# Nanobody mutations at a helical site on ribosome hibernation promoting factor

An aspartate, hydrogen-bonded by a stretch of the nanobody's CDR2 backbone, stood out at this mostly helical site on ribosome hibernation promoting factor from Gammaproteobacteria. All structures were computed rather than measured, as was each verdict on whether a mutation helped, hurt or preserved binding.

Target sequence: MRIDISGHQMDVTQALRDCVNDKLGKLSKHFEQHLDARVILSVDKLDQKAEATLHTPGKTLYADAIASDMYAAIDLLIDKLDRLVLKQKEKTKDHHRGDSAARSDSFG

Starting nanobody: EVQLVESGGGLVQTGGSLRLSCTASGSLISIRAMGWYRQVPGTQYELVAGIGLYGATYYEDSVKGRFTISRDNAKNTLYLQMNSLKPEDTGMYYCAGLRRGSRDPSWGQGTQVTVSS

Structure prediction before any mutation:
Amino acid sequence: MRIDISGHQMDVTQALRDCVNDKLGKLSKHFEQHLDARVILSVDKLDQKAEATLHTPGKTLYADAIASDMYAAIDLLIDKLDRLVLKQKEKTKDHHRGDSAARSDSFG
Amino acid sequence: EVQLVESGGGLVQTGGSLRLSCTASGSLISIRAMGWYRQVPGTQYELVAGIGLYGATYYEDSVKGRFTISRDNAKNTLYLQMNSLKPEDTGMYYCAGLRRGSRDPSWGQGTQVTVSS
């Protein structure tokens, strides 16, 4: 997974980079293929905003979150990205039919 | 792999309530985000409610204020409280979870919810 982290109107500390890399890296385990992510951390007065764009096979996912603390904003961002992953899985019919038995015509 | 088993579906009149349960055969802590999906026959599956690792909840607009999702990690159980049910809520409801270290979600077998007018 490639993660590009930048700051807007703020410097991104190594601690923030490590936090984003760790938590967003764990999200990439839901994809076997190469995943590119762009993360922007920004501050406007009291609002701390974390936003991410994920380039996945066949789809681009975007989310943002705002909190009074940047680490809290990053946590909320991760939860929103997880929601988008769940939303993407709406189209996965064969796994949804719940059978342990294989259905060869639908595993693709 | 975690097995998920749903229960709590049934037949209910418009305005009624149901509580769905989803019990995991493994530790729920190994599951990052969980959700309830529903399928109306002939349509795609719809994520109606979700709950994230850090506690954030998600609700589809059509169910906001009527449905409440929660998880009890000690009991390995996900809940969906459904109030003020409408006929358009009729469908097969499935529990699913994004498991740590797995690319595919774990899915339950589903529980039928039928809301009569």
């Amino acid at each position: 997974m490639r993660i590009d982290i930048s700051g807007h109107q703020m410097d991104v500390t190594q601690a923030l980079r490590d936090c984003v890399n760790d938590k967003l890296g764990k999200l990439s385990k839901h994809f076997e293929q190469h995943l590119d992510a762009r993360v922007i951390l920004s501050v406007d007065k009291l609002d701390q905003k974390a936003e991410a764009t994920l380039h996945t096979p066949g789809k681009t996912l975007y989310a943002d979150a705002i909190a009074s603390d940047m680490y809290a904003a990053i946590d909320l961002l991760i939860d929103k990205l997880d929601r988008l992953v769940l939303k993407q899985k709406e189209k996965t019919k064969d796994h949804h039919r719940g059978d342990s038995a294989a259905r060869s015509d639908s595993f693709g | 792999e975690v097995q998920l088993v749903e229960s709590g579906g049934g037949l209910v009149q418009t305005g009624g309530s149901l509580r769905l349960s989803c019990t995991a055969s493994g530790s729920l802590i190994s599951i990052r985000a969980m959700g309830w999906y529903r399928q109306v026959p002939g349509t795609q599956y719809e994520l109606v409610a979700g709950i994230g690792l850090y506690g954030a909840t998600y609700y589809e607009d059509s169910v906001k204020g009527r449905f409440t999702i929660s998880r009890d990690n000690a009991k390995n159980t996900l809940y969906l409280q459904m109030n003020s049910l409408k006929p358009e809520d009729t469908g097969m409801y499935y529990c699913a979870g994004l498991r740590r270290g797995s690319r595919d979600p774990s899915w339950g077998q589903g529980t039928q919810v039928t809301v009569s007018s």

Numbering runs sequentially along each chain and follows no antibody scheme. The aspartate was target Asp79, held by binder residues 53 to 56. Nearby, binder Arg32 formed a salt bridge with target Asp82, while binder Tyr37, Leu47 and Leu98 gathered around target Leu86. Each mutant was made from, and compared with, the best design so far, called the incumbent.

## Arg32Lys/Asp104Leu

Arg32Lys/Asp104Leu scored below the starting design. In CDR1, Arg32 had rested against target His30 while pairing with Asp82, whereas Asp104 in CDR3 only grazed target Lys89. Lysine keeps the charge but may have been a poor substitute for the flat guanidinium group. The mutant could not be placed reliably, however, and neither mutation was tested alone.

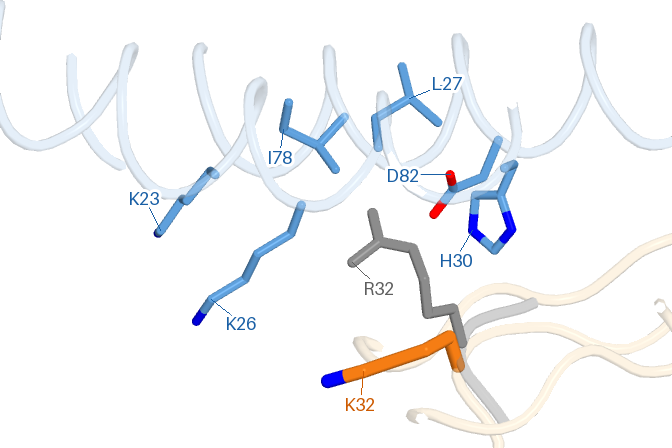
Arg32Lys overlaid on the incumbent's pose near target His30 and Asp82, with the old side chain gray, the new one orange and target residues blue. In every panel, a dashed line is a polar contact in that particular model; the text follows the consensus of the predictions, so the two can differ.

## Tyr54Glu/Asp104Asn

Predicted affinity decreased sharply with Tyr54Glu/Asp104Asn. The CDR2 tyrosine had lain against target Asp75, Ile78 and Asp79, and the mutant had no convincing binding mode. Replacing a ring with a negative charge beside these aspartates probably mattered more than altering the peripheral Asp104.

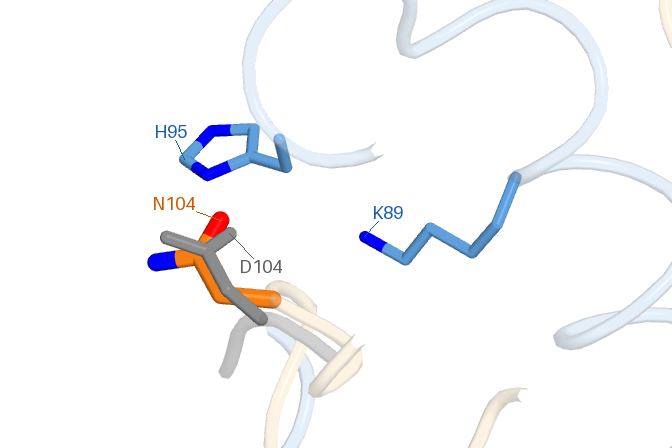
Asp104Asn overlaid on the incumbent's pose, with target Lys89 and His95.

## Tyr54Ser/Tyr58Gln

Tyr54Ser/Tyr58Gln ranked far worse than the incumbent. It removed the ring covering target Ile78 and its neighbors along with the one leaning on target Arg83, leaving the complex uncertain. Smaller polar side chains presumably could not replace that broad packing surface.

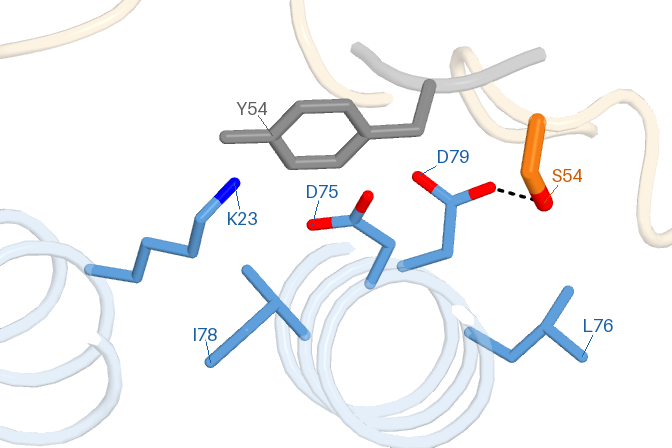
Tyr54Ser beside target Asp75, Ile78 and Asp79.

## Gly52Glu

Gly52Glu was predicted to weaken binding greatly. This CDR2 glycine had only brushed target Asp79, yet no dependable complex emerged with glutamate. The new side chain may have crowded the loop and repelled target Asp79 and Asp82.

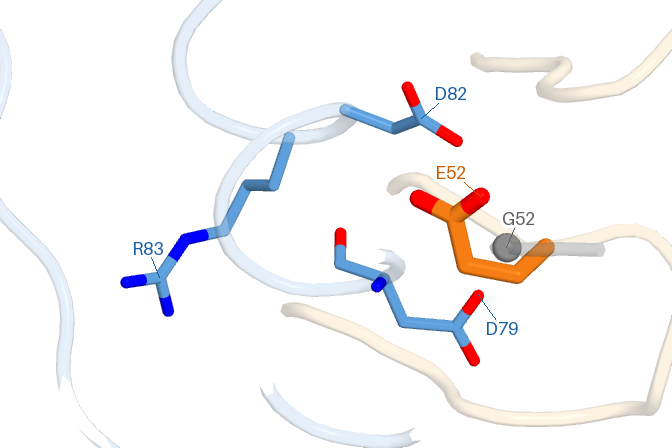
Gly52Glu superimposed on the incumbent's pose, near target Asp79, Asp82 and Arg83.

## Gly35Gln

Gly35Gln scored far below the incumbent. Gly35, in CDR1, had made only marginal contact with target Leu86, so lost contacts did not explain the result. The mutant's placement was unresolved, but there may have been no room for glutamine.

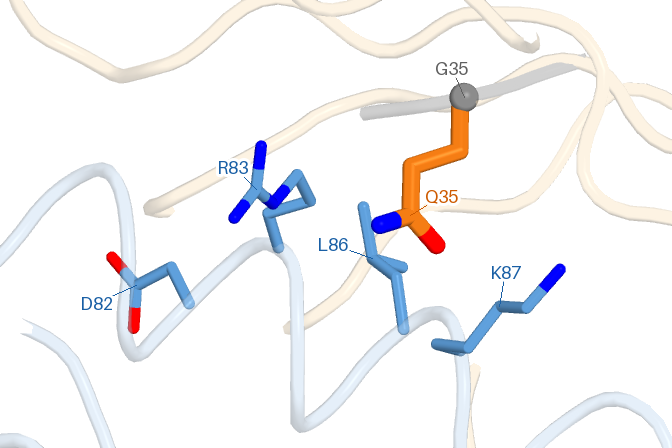
Gly35Gln overlaid on the incumbent's pose, facing target Asp82, Arg83 and Leu86.

## Tyr54Arg

Tyr54Arg was expected to reduce affinity substantially. Although a positive charge might seem suited to target Asp75 and Asp79, no credible arrangement replaced the tyrosine's contacts. This suggested that the ring's fit against the helix, including target Ile78, counted for more than complementary charge.

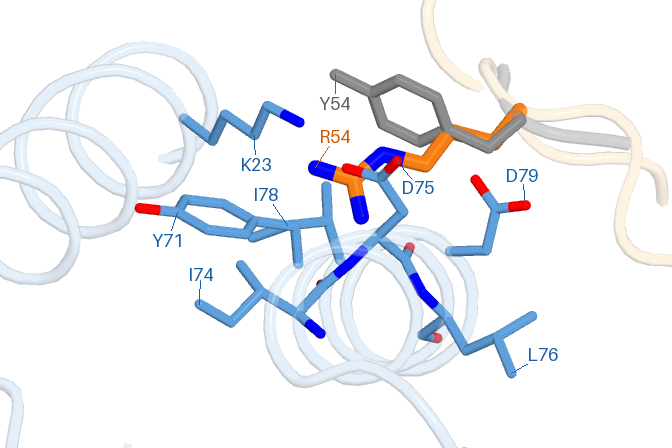
Tyr54Arg set onto the incumbent's pose among target Lys23, Asp75, Ile78 and Asp79.

## Leu53Asn/Tyr54Asp

With Leu53Asn/Tyr54Asp, predicted affinity fell steeply. Both original residues had hydrogen-bonded to target Asp79 through their backbones. Such bonds can survive a substitution, but this mutant could not be positioned with confidence, plausibly because it lost the ring and brought acid close to acid.

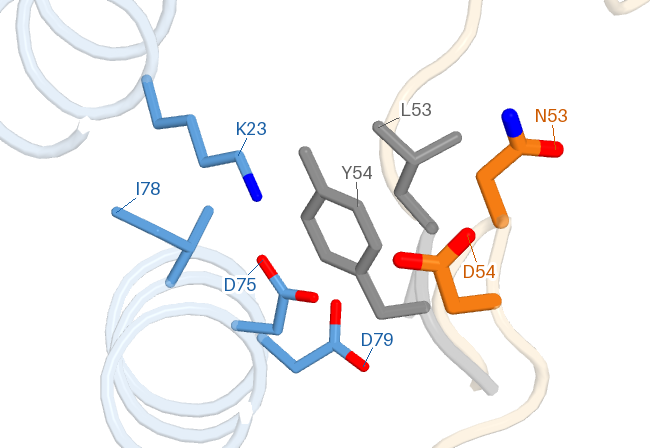
Leu53Asn/Tyr54Asp overlaid on the incumbent's pose, with target Asp75, Ile78 and Asp79.

## Gly55Asn

Gly55Asn ranked better than the starting design and became the incumbent. Asn55 made the same backbone hydrogen bond to target Asp79 as glycine had, so the contacts did not explain the gain. Asparagine tolerates many of the turn conformations that glycine adopts, and may have steadied the loop.

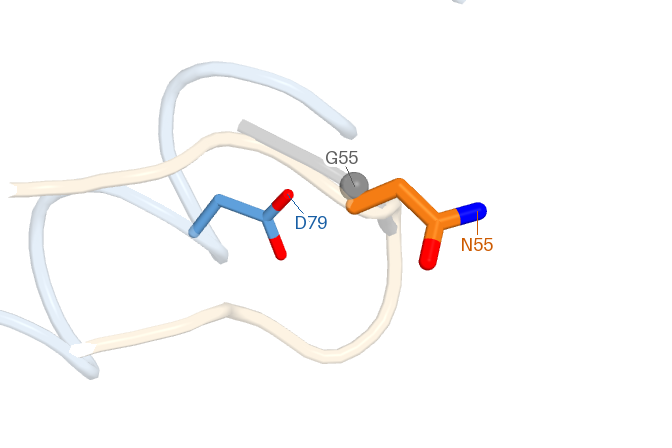
Gly55Asn next to target Asp79.

## Arg32Tyr/Arg100Asn

Arg32Tyr/Arg100Asn scored far below the new incumbent. Arg32 had touched target Leu27 and His30 and formed the salt bridge to Asp82, which tyrosine cannot make. Removing Arg100 from CDR3 might have eased repulsion from target Lys26, but any such benefit was outweighed, and no reliable complex was found.

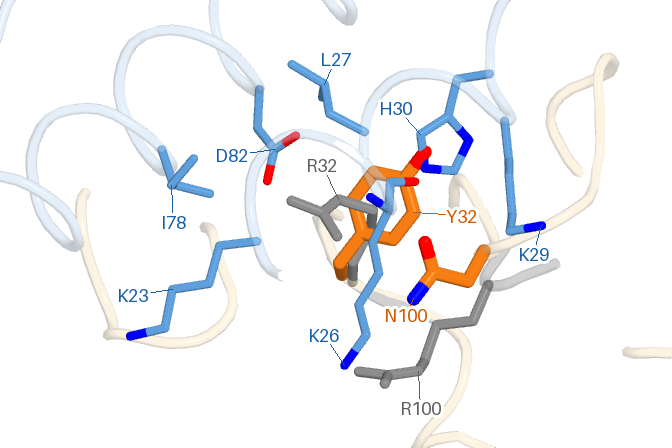
Arg32Tyr/Arg100Asn superimposed on the incumbent's pose, near target Lys26, Leu27, His30 and Asp82.

## Leu98Trp

A large decrease in predicted affinity followed Leu98Trp. The CDR3 leucine had nestled against target His30, Val85 and Leu86. Tryptophan is also hydrophobic, but it left the binding mode undefined, probably because it was too bulky for that space.

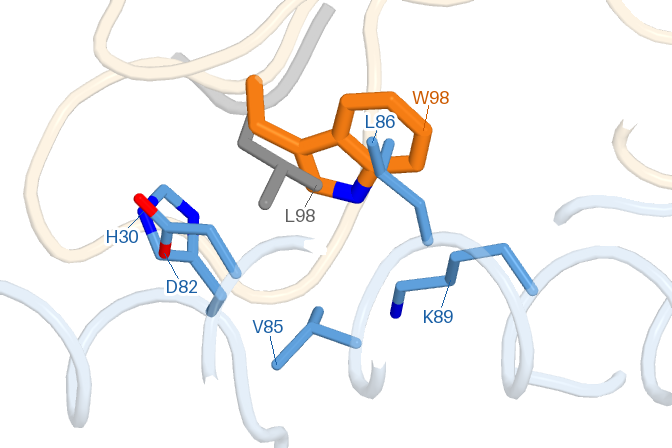
Leu98Trp overlaid on the incumbent's pose against target His30, Val85 and Leu86.

## Tyr54Ser

On its own, Tyr54Ser ranked far worse. The incumbent's tyrosine contacted target Lys23 as well as Asp75, Ile78 and Asp79. Serine offered a hydroxyl without the ring and gave no trustworthy complex even with binder Tyr58 intact, which pointed to the importance of the aromatic surface.

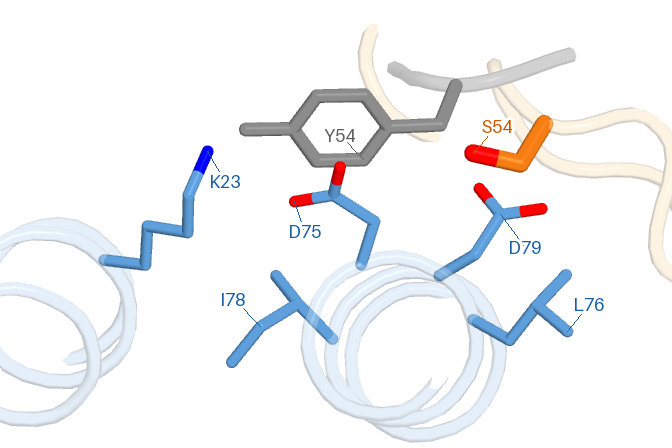
Tyr54Ser with target Lys23, Asp75, Ile78 and Asp79.

## Leu98Tyr/Gly101Ile

Leu98Tyr/Gly101Ile was predicted to weaken binding markedly. Another aromatic residue replaced the leucine facing target Val85 and Leu86, while Gly101 had merely skimmed target Lys29. Crowding at position 98 seemed likely, though the geometry was uncertain and isoleucine could have contributed.

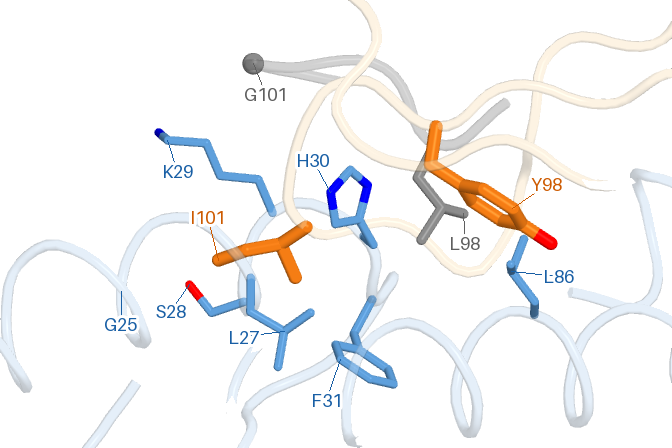
Leu98Tyr/Gly101Ile set onto the incumbent's pose, with target Lys29, His30 and Leu86.

## Leu98Val/Pro105Asn

Leu98Val/Pro105Asn scored far below the incumbent. Valine may have been too short to reproduce leucine's packing, and polar asparagine replaced a proline that had rested on target Lys89. Neither effect was isolated, and the mutant had no well-defined position on the target.

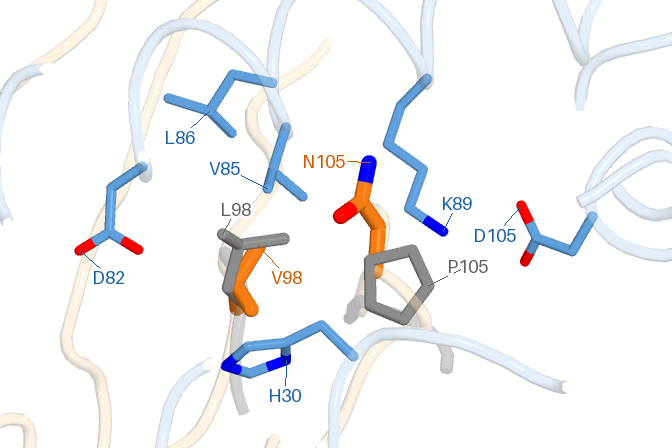
Leu98Val/Pro105Asn overlaid on the incumbent's pose, near target His30, Val85, Leu86 and Lys89.

## Gly52Met/Asn55Tyr

Gly52Met/Asn55Tyr was expected to reduce affinity severely. Both mutations added bulk to the loop holding target Asp79, and no clear binding mode remained. Since methionine is uncharged, size alone may have been a problem at position 52, although Tyr55 could also have been responsible.

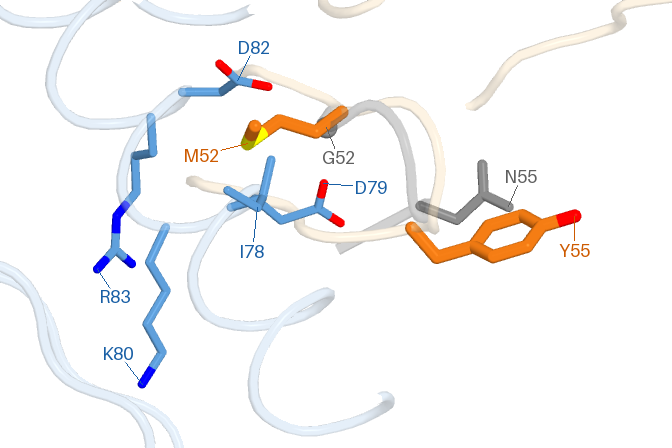
Gly52Met/Asn55Tyr superimposed on the incumbent's pose, beside target Asp79, Asp82 and Arg83.

## Gly101Val/Pro105Leu

Predicted affinity increased with Gly101Val/Pro105Leu, and both mutations were carried forward alongside Asn55. Leu105 took over proline's contact with target Lys89, perhaps fitting the lysine's hydrocarbon stem better. Val101 made no persistent target contact, and a backbone hydrogen bond between binder Arg103 and target Lys29 disappeared. The contacts therefore gave no clear account of the gain.

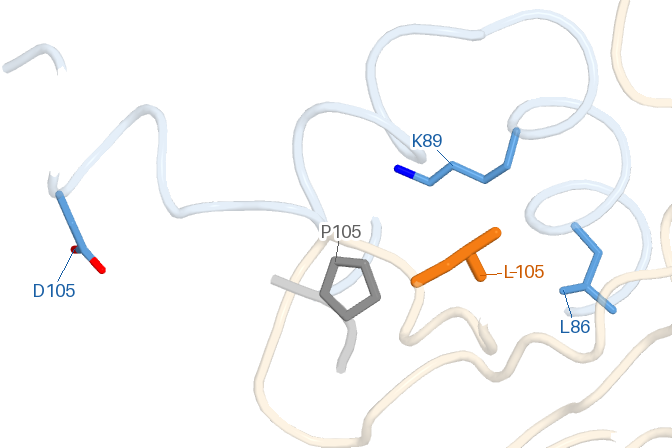
Pro105Leu near target Leu86 and Lys89.

## Gly50Phe/Ala56His

Gly50Phe/Ala56His was predicted to strengthen binding, and this mutant became the incumbent. Where Gly50 had made no lasting contact, Phe50 lay across target Asp82, Arg83 and Leu86. His56 kept alanine's packing and backbone bond with target Asp79, added a side-chain hydrogen bond to it, and reached target Leu76. Binder Arg32 also gained packing against target Asp82. Filling unused space and extending the hydrogen bonding could both have helped, but their contributions were not separated.

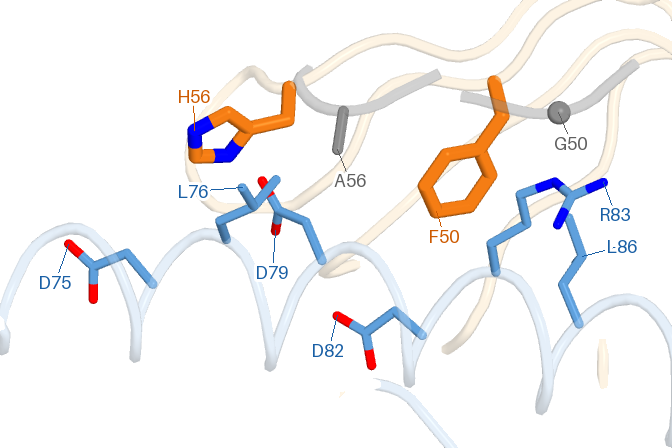
Gly50Phe/Ala56His against target Leu76, Asp79, Asp82, Arg83 and Leu86.

## Gly52Glu/Asn55Gly

Gly52Glu/Asn55Gly ranked far worse and was discarded. It undid the favorable Gly55Asn and again put a carboxylate near target Asp79, yielding no convincing complex. Glutamate was probably the main cause, given its earlier effect alone.

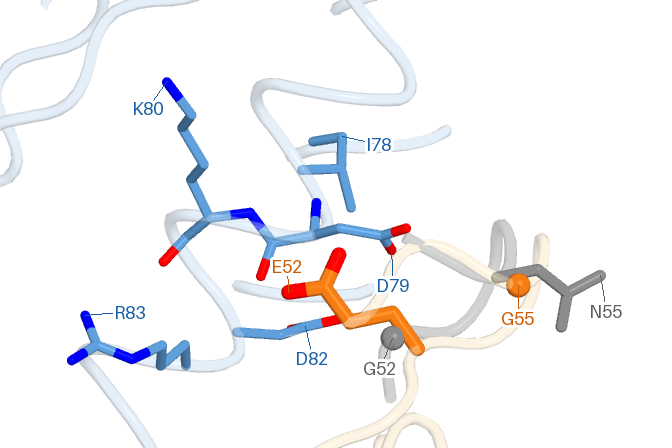
Gly52Glu/Asn55Gly overlaid on the incumbent's pose, with target Asp79, Asp82 and Arg83.

## Gly50Phe/Gly55Asn/Ala56His/Gly101Val/Pro105Leu

The best design overall carried these five mutations. It ranked far better than the starting nanobody, and its interface was predicted with confidence.

Final sequence: EVQLVESGGGLVQTGGSLRLSCTASGSLISIRAMGWYRQVPGTQYELVAFIGLYNHTYYEDSVKGRFTISRDNAKNTLYLQMNSLKPEDTGMYYCAGLRRVSRDLSWGQGTQVTVSS

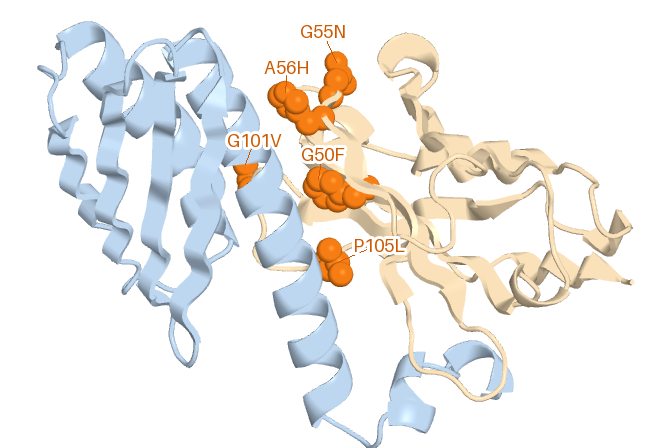
The final complex, with the target pale blue, the binder pale orange and side chains that differ from the start as orange spheres.

## What the target wanted from a binder

The predictions favored a CDR2 backbone that hydrogen-bonded to target Asp79, with glycine at binder position 52, tyrosine's ring at 54 and asparagine at 55. Phe50 and His56, favored as a pair, extended the contact along that helix, while Arg32 supplied the positive partner for target Asp82.

Around target Leu86 and Lys89, the models favored well-fitted hydrophobic packing: a medium-sized leucine at binder position 98, supported by framework Tyr37 and Leu47 and by Leu105, which arrived together with Val101.

The changes to avoid, according to the predictions, were long side chains at binder positions 35 and 52, charged or small polar replacements for Tyr54, and a bulky aromatic at 98. Replacing Arg32 or shortening Leu98 also looked unfavorable, although that evidence came only from double mutants.